The surface this binder covers is a helical face of a BAG domain-containing protein from a flowering plant (Mesangiospermae), a greasy strip bordered by charged and polar side chains. The binder is a nanobody, numbered sequentially along its chain. Every structure and every effect on binding described here comes from computational prediction, not measurement.

Target sequence: MAGVKDMAKVVLLEDPASKERKLEQMKRDQGITKACEAIAGVRAEVSKLAEKVSALESAVREGKKVADKEFVVLTELLMVQLLKLDSIEAEGEAKVQRRIEVRRVQSFVENWTH

Starting nanobody: QVQLVESGGGPVEAGGSLRLSCAASGRTDGPPIMAWFRQAPGKEREFLSVLGQSGEPTSIADSVKGRFTMSRDPAKITVYLQMNGLKPEDTAVYYCAARTAALKIRGGGAVFVADWGQGTQVTVSS

Predicted complex (target, then binder):
């Protein structure tokens, strides 16, 4: 019994182990990207808080009375950013970026607790 | 260090209410900053609310403003999250978090230490 020969193009199939390694690498890369984006969001919020602190400091230099509560609120919001950074699972580049941002936020907090 | 235990989660129908509790222990001095976060399946952990050293709420996320209220029991080191008007999109694990003292490493490094509870599941059905 003679079979009909298939004229279809021969396609080199990727072996299953290689395909699995590519998938795992892609998942890791996506995780790093998501973490870096989350850290960038924290950085933007910290910058906004720093602007508010600068405005309060300018008001004090102009001799205006500024309630202690306003500084306490900004300090507490900075500490929330530290909690957000801690909640971000980070590896690779994201871990580097998280460490940098933690140090930046911590320096602001230290300046306000003196 | 602060040990945090959340409770009060569970299933609830849409439009319903739940009150979450977070009991903090192991403190020797003034209250830490305490906050609520949540994490829905497949999503990143979301900040909800913070209660500062003054005992007043300092911030609440826009997504839950007007529906969620954070408070504390002044006689105990317990914070609450009152959740009203619950929606299916509020389904998540809810976490209590506190910031403890930061440890400084000589040589310019700083270690931020945060304490997280194990979480309590809230499931809102239609």
């Amino acid at each position: 019994m003679a079979g009909v020969k298939d004229m279809a193009k021969v396609v080199l199939l990727e072996d299953p182990a290689s395909k699995e390694r590519k998938l795992e690498q892609m998942k890791r890369d996506q995780g790093i990207t998501k973490a870096c984006e989350a850290i960038a969001g924290v950085r933007a919020e910290v910058s906004k808080l720093a602007e508010k602190v600068s405005a309060l400091e300018s008001a004090v230099r102009e001799g205006k009375k500024v309630a202690d509560k306003e500084f306490v609120v900004l300090t507490e919001l900075l500490m929330v950013q530290l909690l957000k950074l801690d909640s971000i699972e980070a590896e690779g580049e994201a871990k580097v970026q998280r460490r940098i941002e933690v140090r930046r936020v911590q320096s602001f907090v230290e300046n306000w607790t003196h | 260090q602060v040990q945090l235990v959340e409770s009060g989660g569970g299933p609830v129908e849409a439009g319903g209410s739940l009150r979450l509790s977070c009991a903090a222990s192991g403190r020797t001095d003034g209250p830490p900053i305490m906050a609520w976060f949540r994490q829905a399946p497949g999503k990143e952990r979301e900040f909800l609310s913070v209660l500062g050293q003054s005992g007043e709420p300092t911030s609440i996320a826009d997504s839950v403003k007007g529906r969620f209220t954070m408070s504390r029991d002044p006689a105990k080191i317990t914070v609450y999250l009152q959740m009203n008007g619950l929606k299916p999109e509020d389904t998540a694990v809810y976490y209590c978090a506190a910031r403890t003292a930061a440890l400084k490493i000589r040589g310019g490094g700083a270690v931020f230490v945060a304490d997280w509870g194990q979480g309590t599941q809230v499931t809102v059905s239609s």

The target's Met79, Val80, Leu82 and Leu83 form the strip, with Glu76 and Asp86 at either end. The nanobody meets this face with its three binding loops, CDR1 to CDR3, and part of its framework. Each variant edits the current lead, initially the starting design; the residues edited always belong to the binder.

The first variant puts asparagine in place of Ile33, a CDR1 residue resting against the target's Glu76 and Met79. This binder is predicted to engage the target less tightly than the current lead does, and the edit is dropped. No reliable pose emerges, but a polar amide is plausibly a poor partner for methionine.

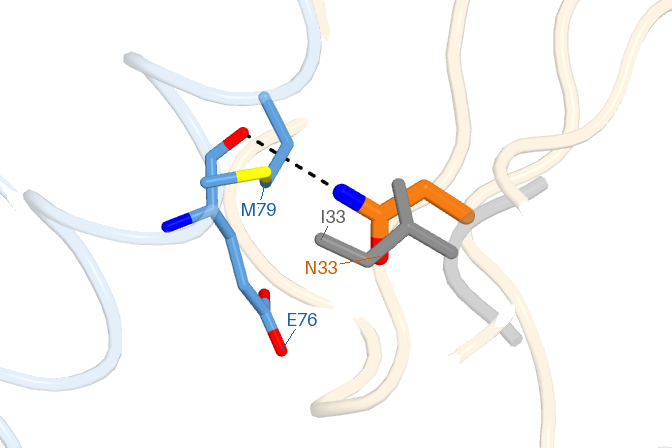
Asparagine in place of Ile33 near the target's Glu76 and Met79, with the old side chain gray, the new one orange and target residues blue. Only one of the repeated predictions is pictured each time, with dashes for its possible hydrogen bonds; the text follows the consensus of the predictions, so the two can differ.

Next comes threonine in place of Ala114, which lies in CDR3 against the target's Asp86. Think of it as a predicted downgrade to binding. The complex cannot be modelled with confidence; perhaps the site lacks room for a branched side chain. Alanine stays.

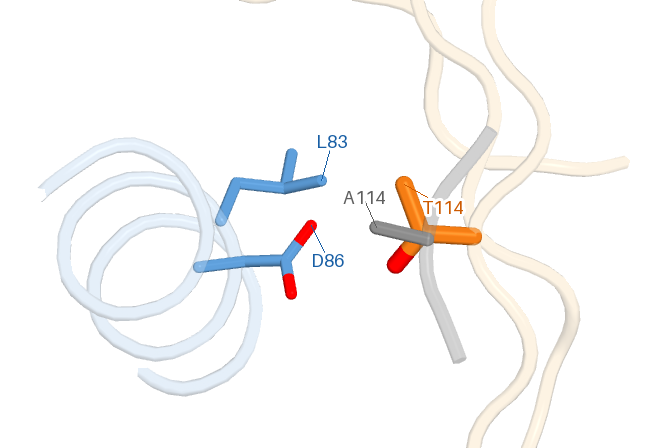
Threonine in place of Ala114, with the target's Leu83 and Asp86.

One variant combines leucine in place of Gly52 (CDR2) with lysine in place of Ala110 (CDR3). The old residues only graze the target's Glu76 and Gln106, respectively. With both edits installed, the binder is predicted to be superior, and it becomes the current lead. The pose shifts: Leu52 lies against the target's Glu76 and Leu77, while Lys110 brushes its Glu110. The binder's Ser54 gains hydrogen bonds to Glu76, and its Phe37 reaches the target's Ser87. Leucine may fill space that glycine leaves empty, though neither edit is tested alone.

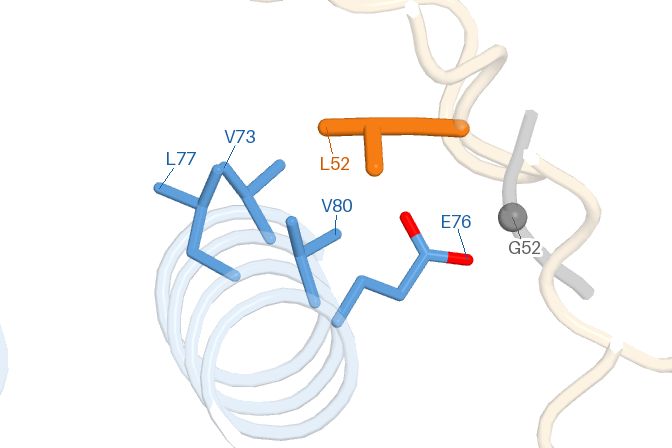
Leucine in place of Gly52, with the target's Val73, Glu76, Leu77 and Val80.

Tyrosine in place of Gly107 alters a CDR3 position with no steady target contact. This binder is expected to engage the target about as tightly as the current lead does, so glycine remains. The ring skims the target's Glu110, and the binder's Ile105 meets the target's Gln106, contacts probably too peripheral to matter.

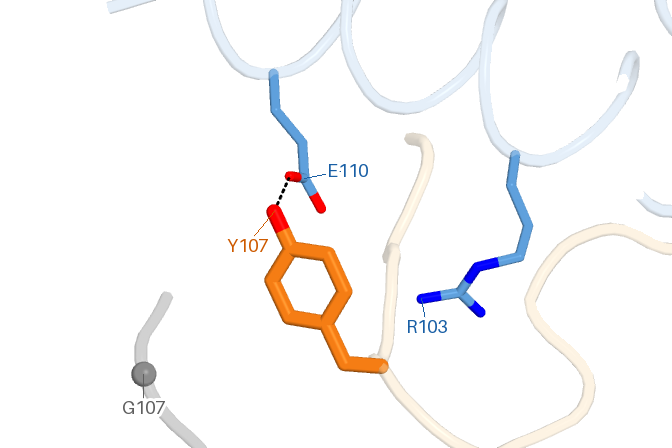
Tyrosine in place of Gly107 near the target's Arg103 and Glu110, with the old binder overlaid on the new pose.

Glycine in place of Arg99 comes together with threonine in place of Phe112, both in CDR3. The two old residues touch the target's Met79 and Leu82, with arginine also reaching Leu83 and phenylalanine Val109. Think of the pair as a large predicted downgrade, and it is discarded. No trustworthy pose results. Removing both large side chains probably uncovers much of the strip, but the blame cannot be divided.

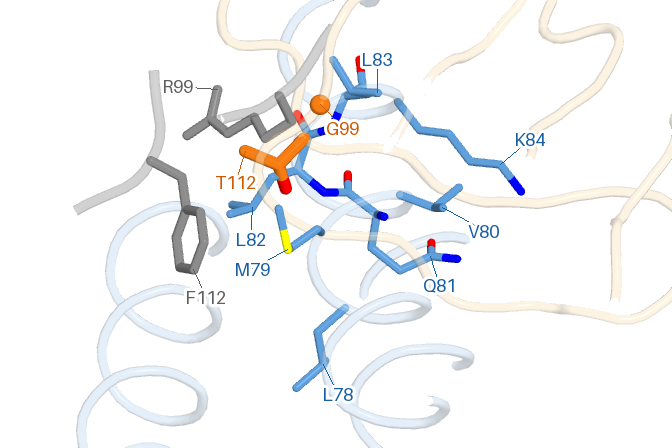
Glycine in place of Arg99 and threonine in place of Phe112, overlaid on the earlier pose near the target's Met79, Leu82 and Leu83.

Another variant has aspartate in place of Ala35, a CDR1 residue just within reach of the target's Leu83, and methionine in place of Leu52, which touches its Glu76 and Leu77. With these installed, the binder is predicted to be far inferior, and neither is kept. The pose is uncertain. Burying a charge beside leucine would be costly, although the methionine may also contribute.

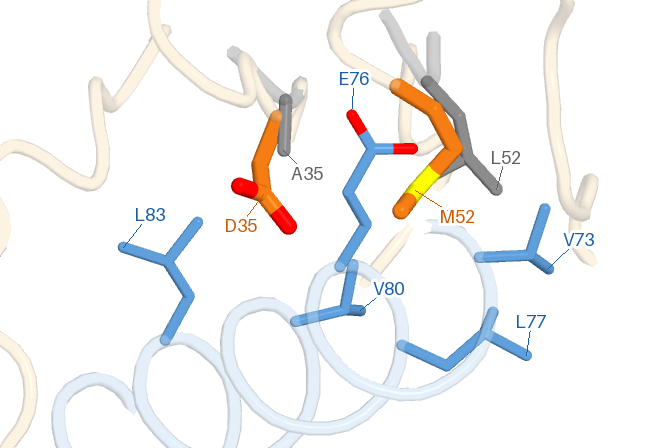
Aspartate in place of Ala35 and methionine in place of Leu52, overlaid on the earlier pose near the target's Glu76, Leu77 and Leu83.

Isoleucine in place of Val50 adds one carbon to a CDR2 side chain that sits against the target's Val80. This binder is predicted to engage the target far less tightly than the current lead does, so valine stays. Isoleucine still touches Val80, so the contacts do not explain the loss; crowding is one possibility.

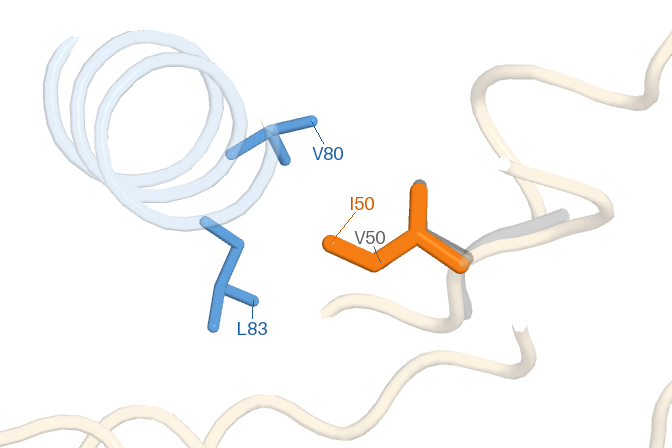
Isoleucine in place of Val50, with the target's Val80 and Leu83.

Serine in place of Pro32 changes a CDR1 residue with no lasting hold on the target. Think of it as a predicted upgrade to binding; this variant becomes the current lead. Ser32 settles against the target's Met79, while the binder's Ile33 and Phe112 gain contact with the target's Val80 and Thr75, respectively. Removing proline's backbone constraint may let the loop fit more closely.

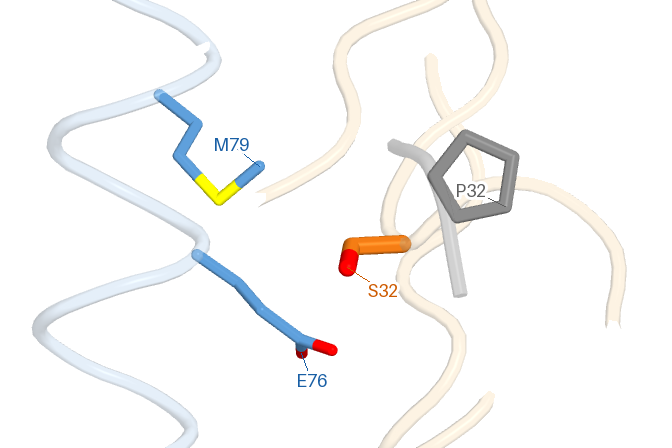
Serine in place of Pro32, with the target's Glu76 and Met79.

Tyrosine in place of Arg99 is paired with leucine in place of Phe112. The arginine covers the target's Met79, Leu82 and Leu83, and the phenylalanine spans its Thr75, Met79, Leu82 and Val109. With this pair installed, the binder is expected to be inferior, and the lead stands. Tyr99 retains only Leu83, and Leu112 loses Thr75 and Val109. Reduced coverage is a likely cause, and either edit could be responsible.

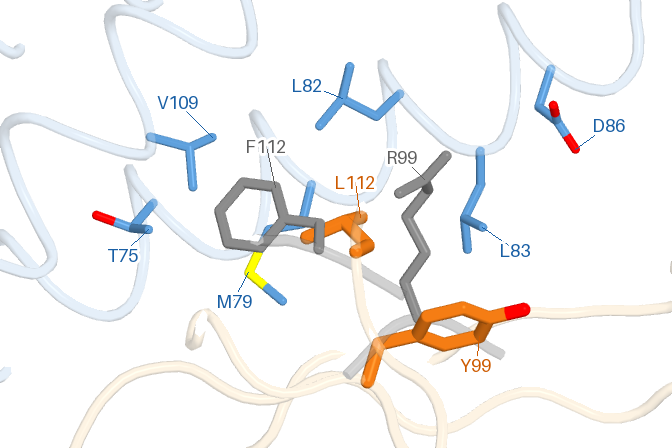
Tyrosine in place of Arg99 and leucine in place of Phe112, with the target's Thr75, Met79, Leu82, Leu83 and Val109.

Leucine in place of Ala114 enlarges a residue that now only brushes the target's Asp86. This binder is predicted to engage the target much less tightly than the current lead does, and it is set aside. Leucine reaches both Leu83 and Asp86 on the target, so added contact need not help. Taken with threonine, this suggests the position needs a small side chain.

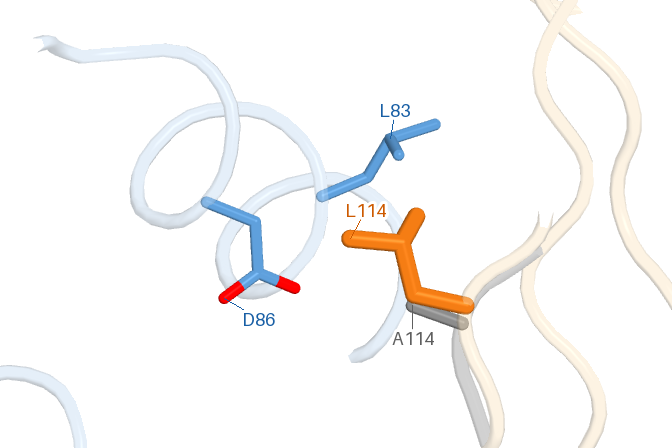
Leucine in place of Ala114, with the target's Leu83 and Asp86.

Valine in place of Ile33 arrives with alanine in place of Arg99. Both old residues touch the target's Met79 and Leu83; isoleucine also meets Glu76 and Val80, and arginine Leu82. Think of the pair as an upgrade to predicted binding, carried forward as the current lead. Val33 gives up Val80 and Ala99 gives up Leu82, but the binder's Phe112 gains a backbone hydrogen bond to the target's Gln106, and its Ala114 sits more firmly against Asp86. Smaller nonpolar side chains may allow closer seating, though the credit belongs to the pair.

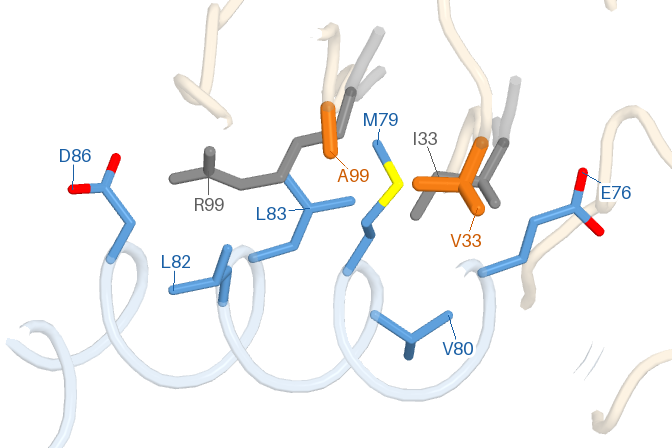
Valine in place of Ile33 and alanine in place of Arg99, with the target's Glu76, Met79, Val80, Leu82 and Leu83.

Leucine in place of Ala99, which touches the target's Met79 and Leu83, is combined with arginine in place of Gly109, a CDR3 residue without steady contact. With these installed, the binder is predicted to be roughly equivalent, so the lead is unchanged. Leu99 adds the target's Leu82, and Arg109 grazes its Glu110. However, the binder's Lys104 loses a salt bridge to Glu110, and framework contacts with the target's Lys84 and Ser87 weaken. Gains and losses may cancel.

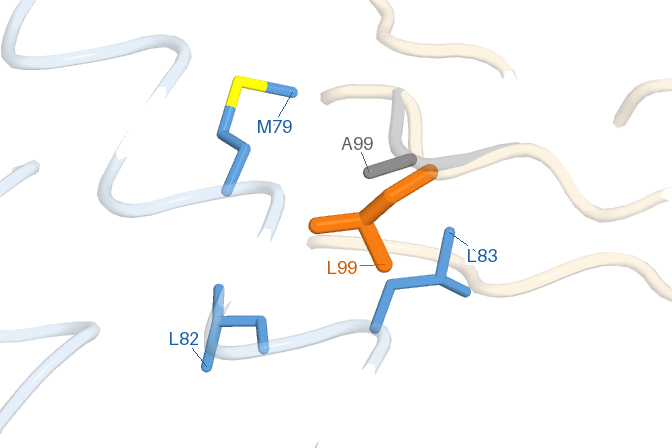
Leucine in place of Ala99, with the target's Met79, Leu82 and Leu83.

In CDR2, tryptophan in place of Gln53 accompanies glycine in place of Glu56. The glutamine makes a backbone hydrogen bond with the target's Glu76, and the glutamate a salt bridge with its Lys69. This binder is expected to engage the target about as tightly as the current lead does, and is not adopted. Both bonds disappear, leaving faint contacts with the target's Glu76 and Val73. Polar bonds at an edge compete with water, which may explain why they seem dispensable.

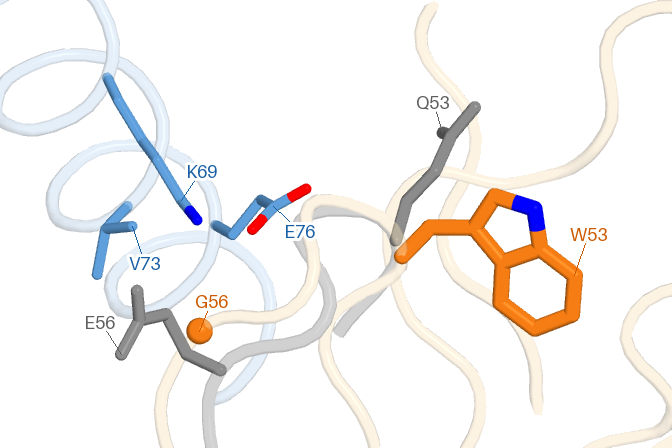
Tryptophan in place of Gln53 and glycine in place of Glu56, with the target's Lys69, Val73 and Glu76.

Serine in place of Val50 revisits the contact with the target's Val80. Think of it as a neutral edit for predicted binding; valine is retained. Serine still touches Val80, now joined by the binder's Phe47, while its Phe112 trades the hydrogen bond to the target's Gln106 for simple packing. Given the isoleucine result, size seems to matter more here than greasiness.

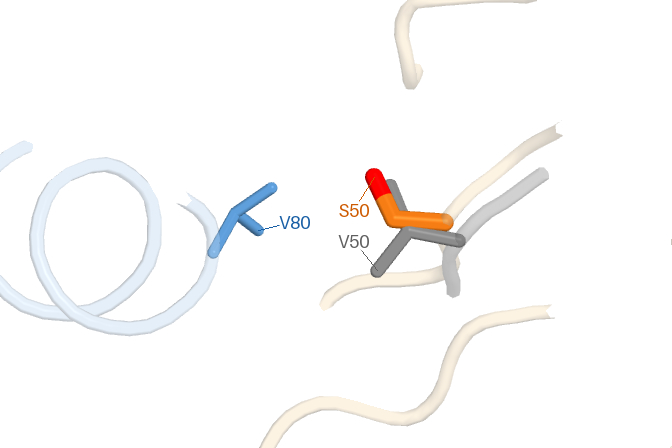
Serine in place of Val50, with the target's Val80.

Threonine in place of Gly55 adds a side chain where CDR2 has no steady contact. With it installed, the binder is predicted to be about equivalent, and the lead stays. Threonine only skims the target's Lys69, Val73 and Glu76, probably burying little surface.

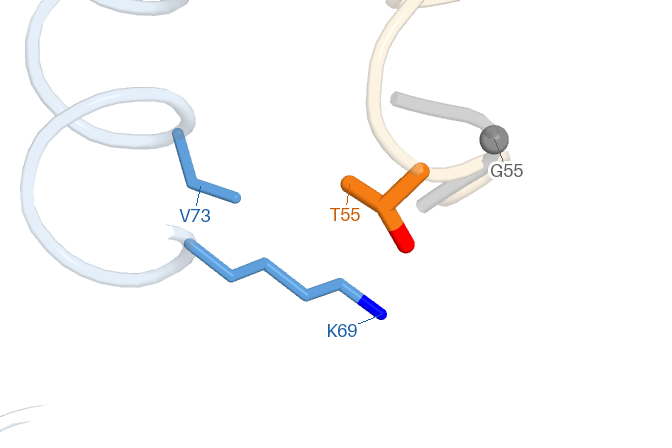
Threonine in place of Gly55, with the target's Lys69 and Val73.

Proline in place of Ala99, which rests against the target's Met79 and Leu83, comes with arginine in place of Gly108, a CDR3 residue grazing its Glu110. This binder is predicted to engage the target about as tightly as the current lead does, and neither edit is kept. Both positions keep the same contacts, suggesting that proline can stand in for alanine while arginine remains too peripheral to help.

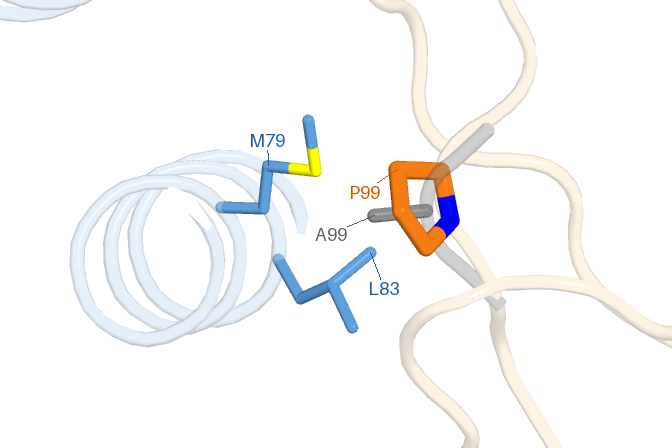
Proline in place of Ala99, with the target's Met79 and Leu83.

Glutamine in place of Ser32, which touches the target's Met79, is joined by arginine in place of Ala98, a CDR3 residue in faint contact with its Leu83. Think of the pair as a large downgrade to predicted binding, and it is dropped. No dependable pose is found. Either longer polar side chain could crowd the greasy strip.

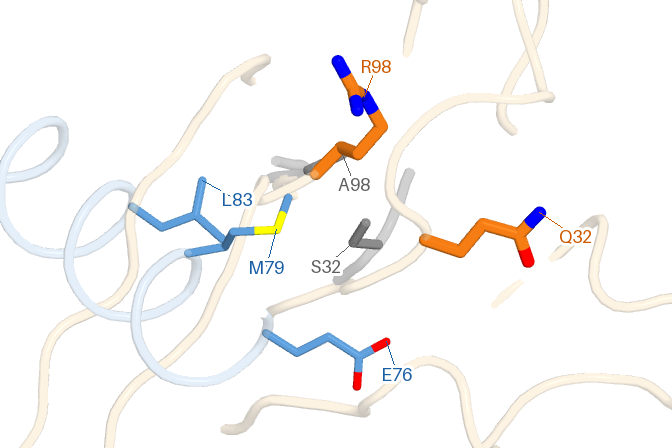
Glutamine in place of Ser32 and arginine in place of Ala98, overlaid on the earlier pose near the target's Glu76, Met79 and Leu83.

The best design overall carries Ser32, Val33, Leu52, Ala99 and Lys110. It is predicted to bind far better than the starting nanobody, with a confidently modelled interface.

Final nanobody: QVQLVESGGGPVEAGGSLRLSCAASGRTDGPSVMAWFRQAPGKEREFLSVLLQSGEPTSIADSVKGRFTMSRDPAKITVYLQMNGLKPEDTAVYYCAAATAALKIRGGGKVFVADWGQGTQVTVSS

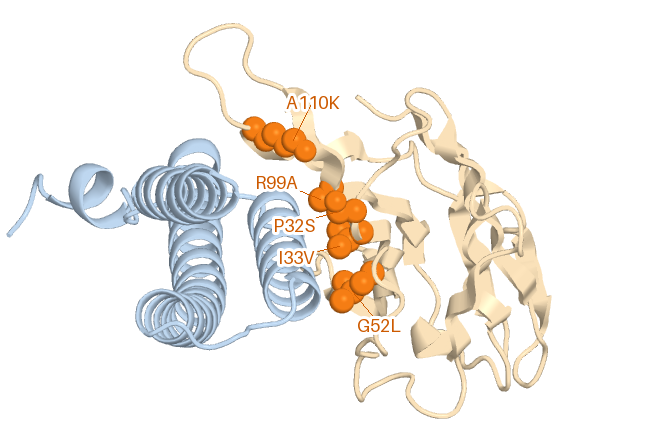
The whole final complex, with the target pale blue, the binder pale orange and side chains that differ from the start as orange spheres.

The predictions favor close, mostly nonpolar coverage of the target's Met79, Val80, Leu82 and Leu83. On the binder, that means serine at 32, a compact hydrophobic residue at 33, valine or serine at 50, and alanine at 114. Position 99 suits alanine and appears to tolerate leucine or proline. Leu52 beside the target's Glu76 and Phe112 spanning its Thr75, Met79, Leu82 and Val109 are worth keeping, although neither is tested alone. The binder's Ser54 and Trp116 hydrogen-bond to the target's Glu76 and Asp86, respectively, and its Phe37 covers Leu83, but these positions are never varied.

The predictions disfavor extra bulk at binder positions 50 and 114 and asparagine at 33. Paired edits also caution against charge at 35 or 98, beside the target's Leu83. Additions at the rim, toward the target's Lys69 or Glu110, show little predicted benefit on their own; the fit over the central strip appears to matter most.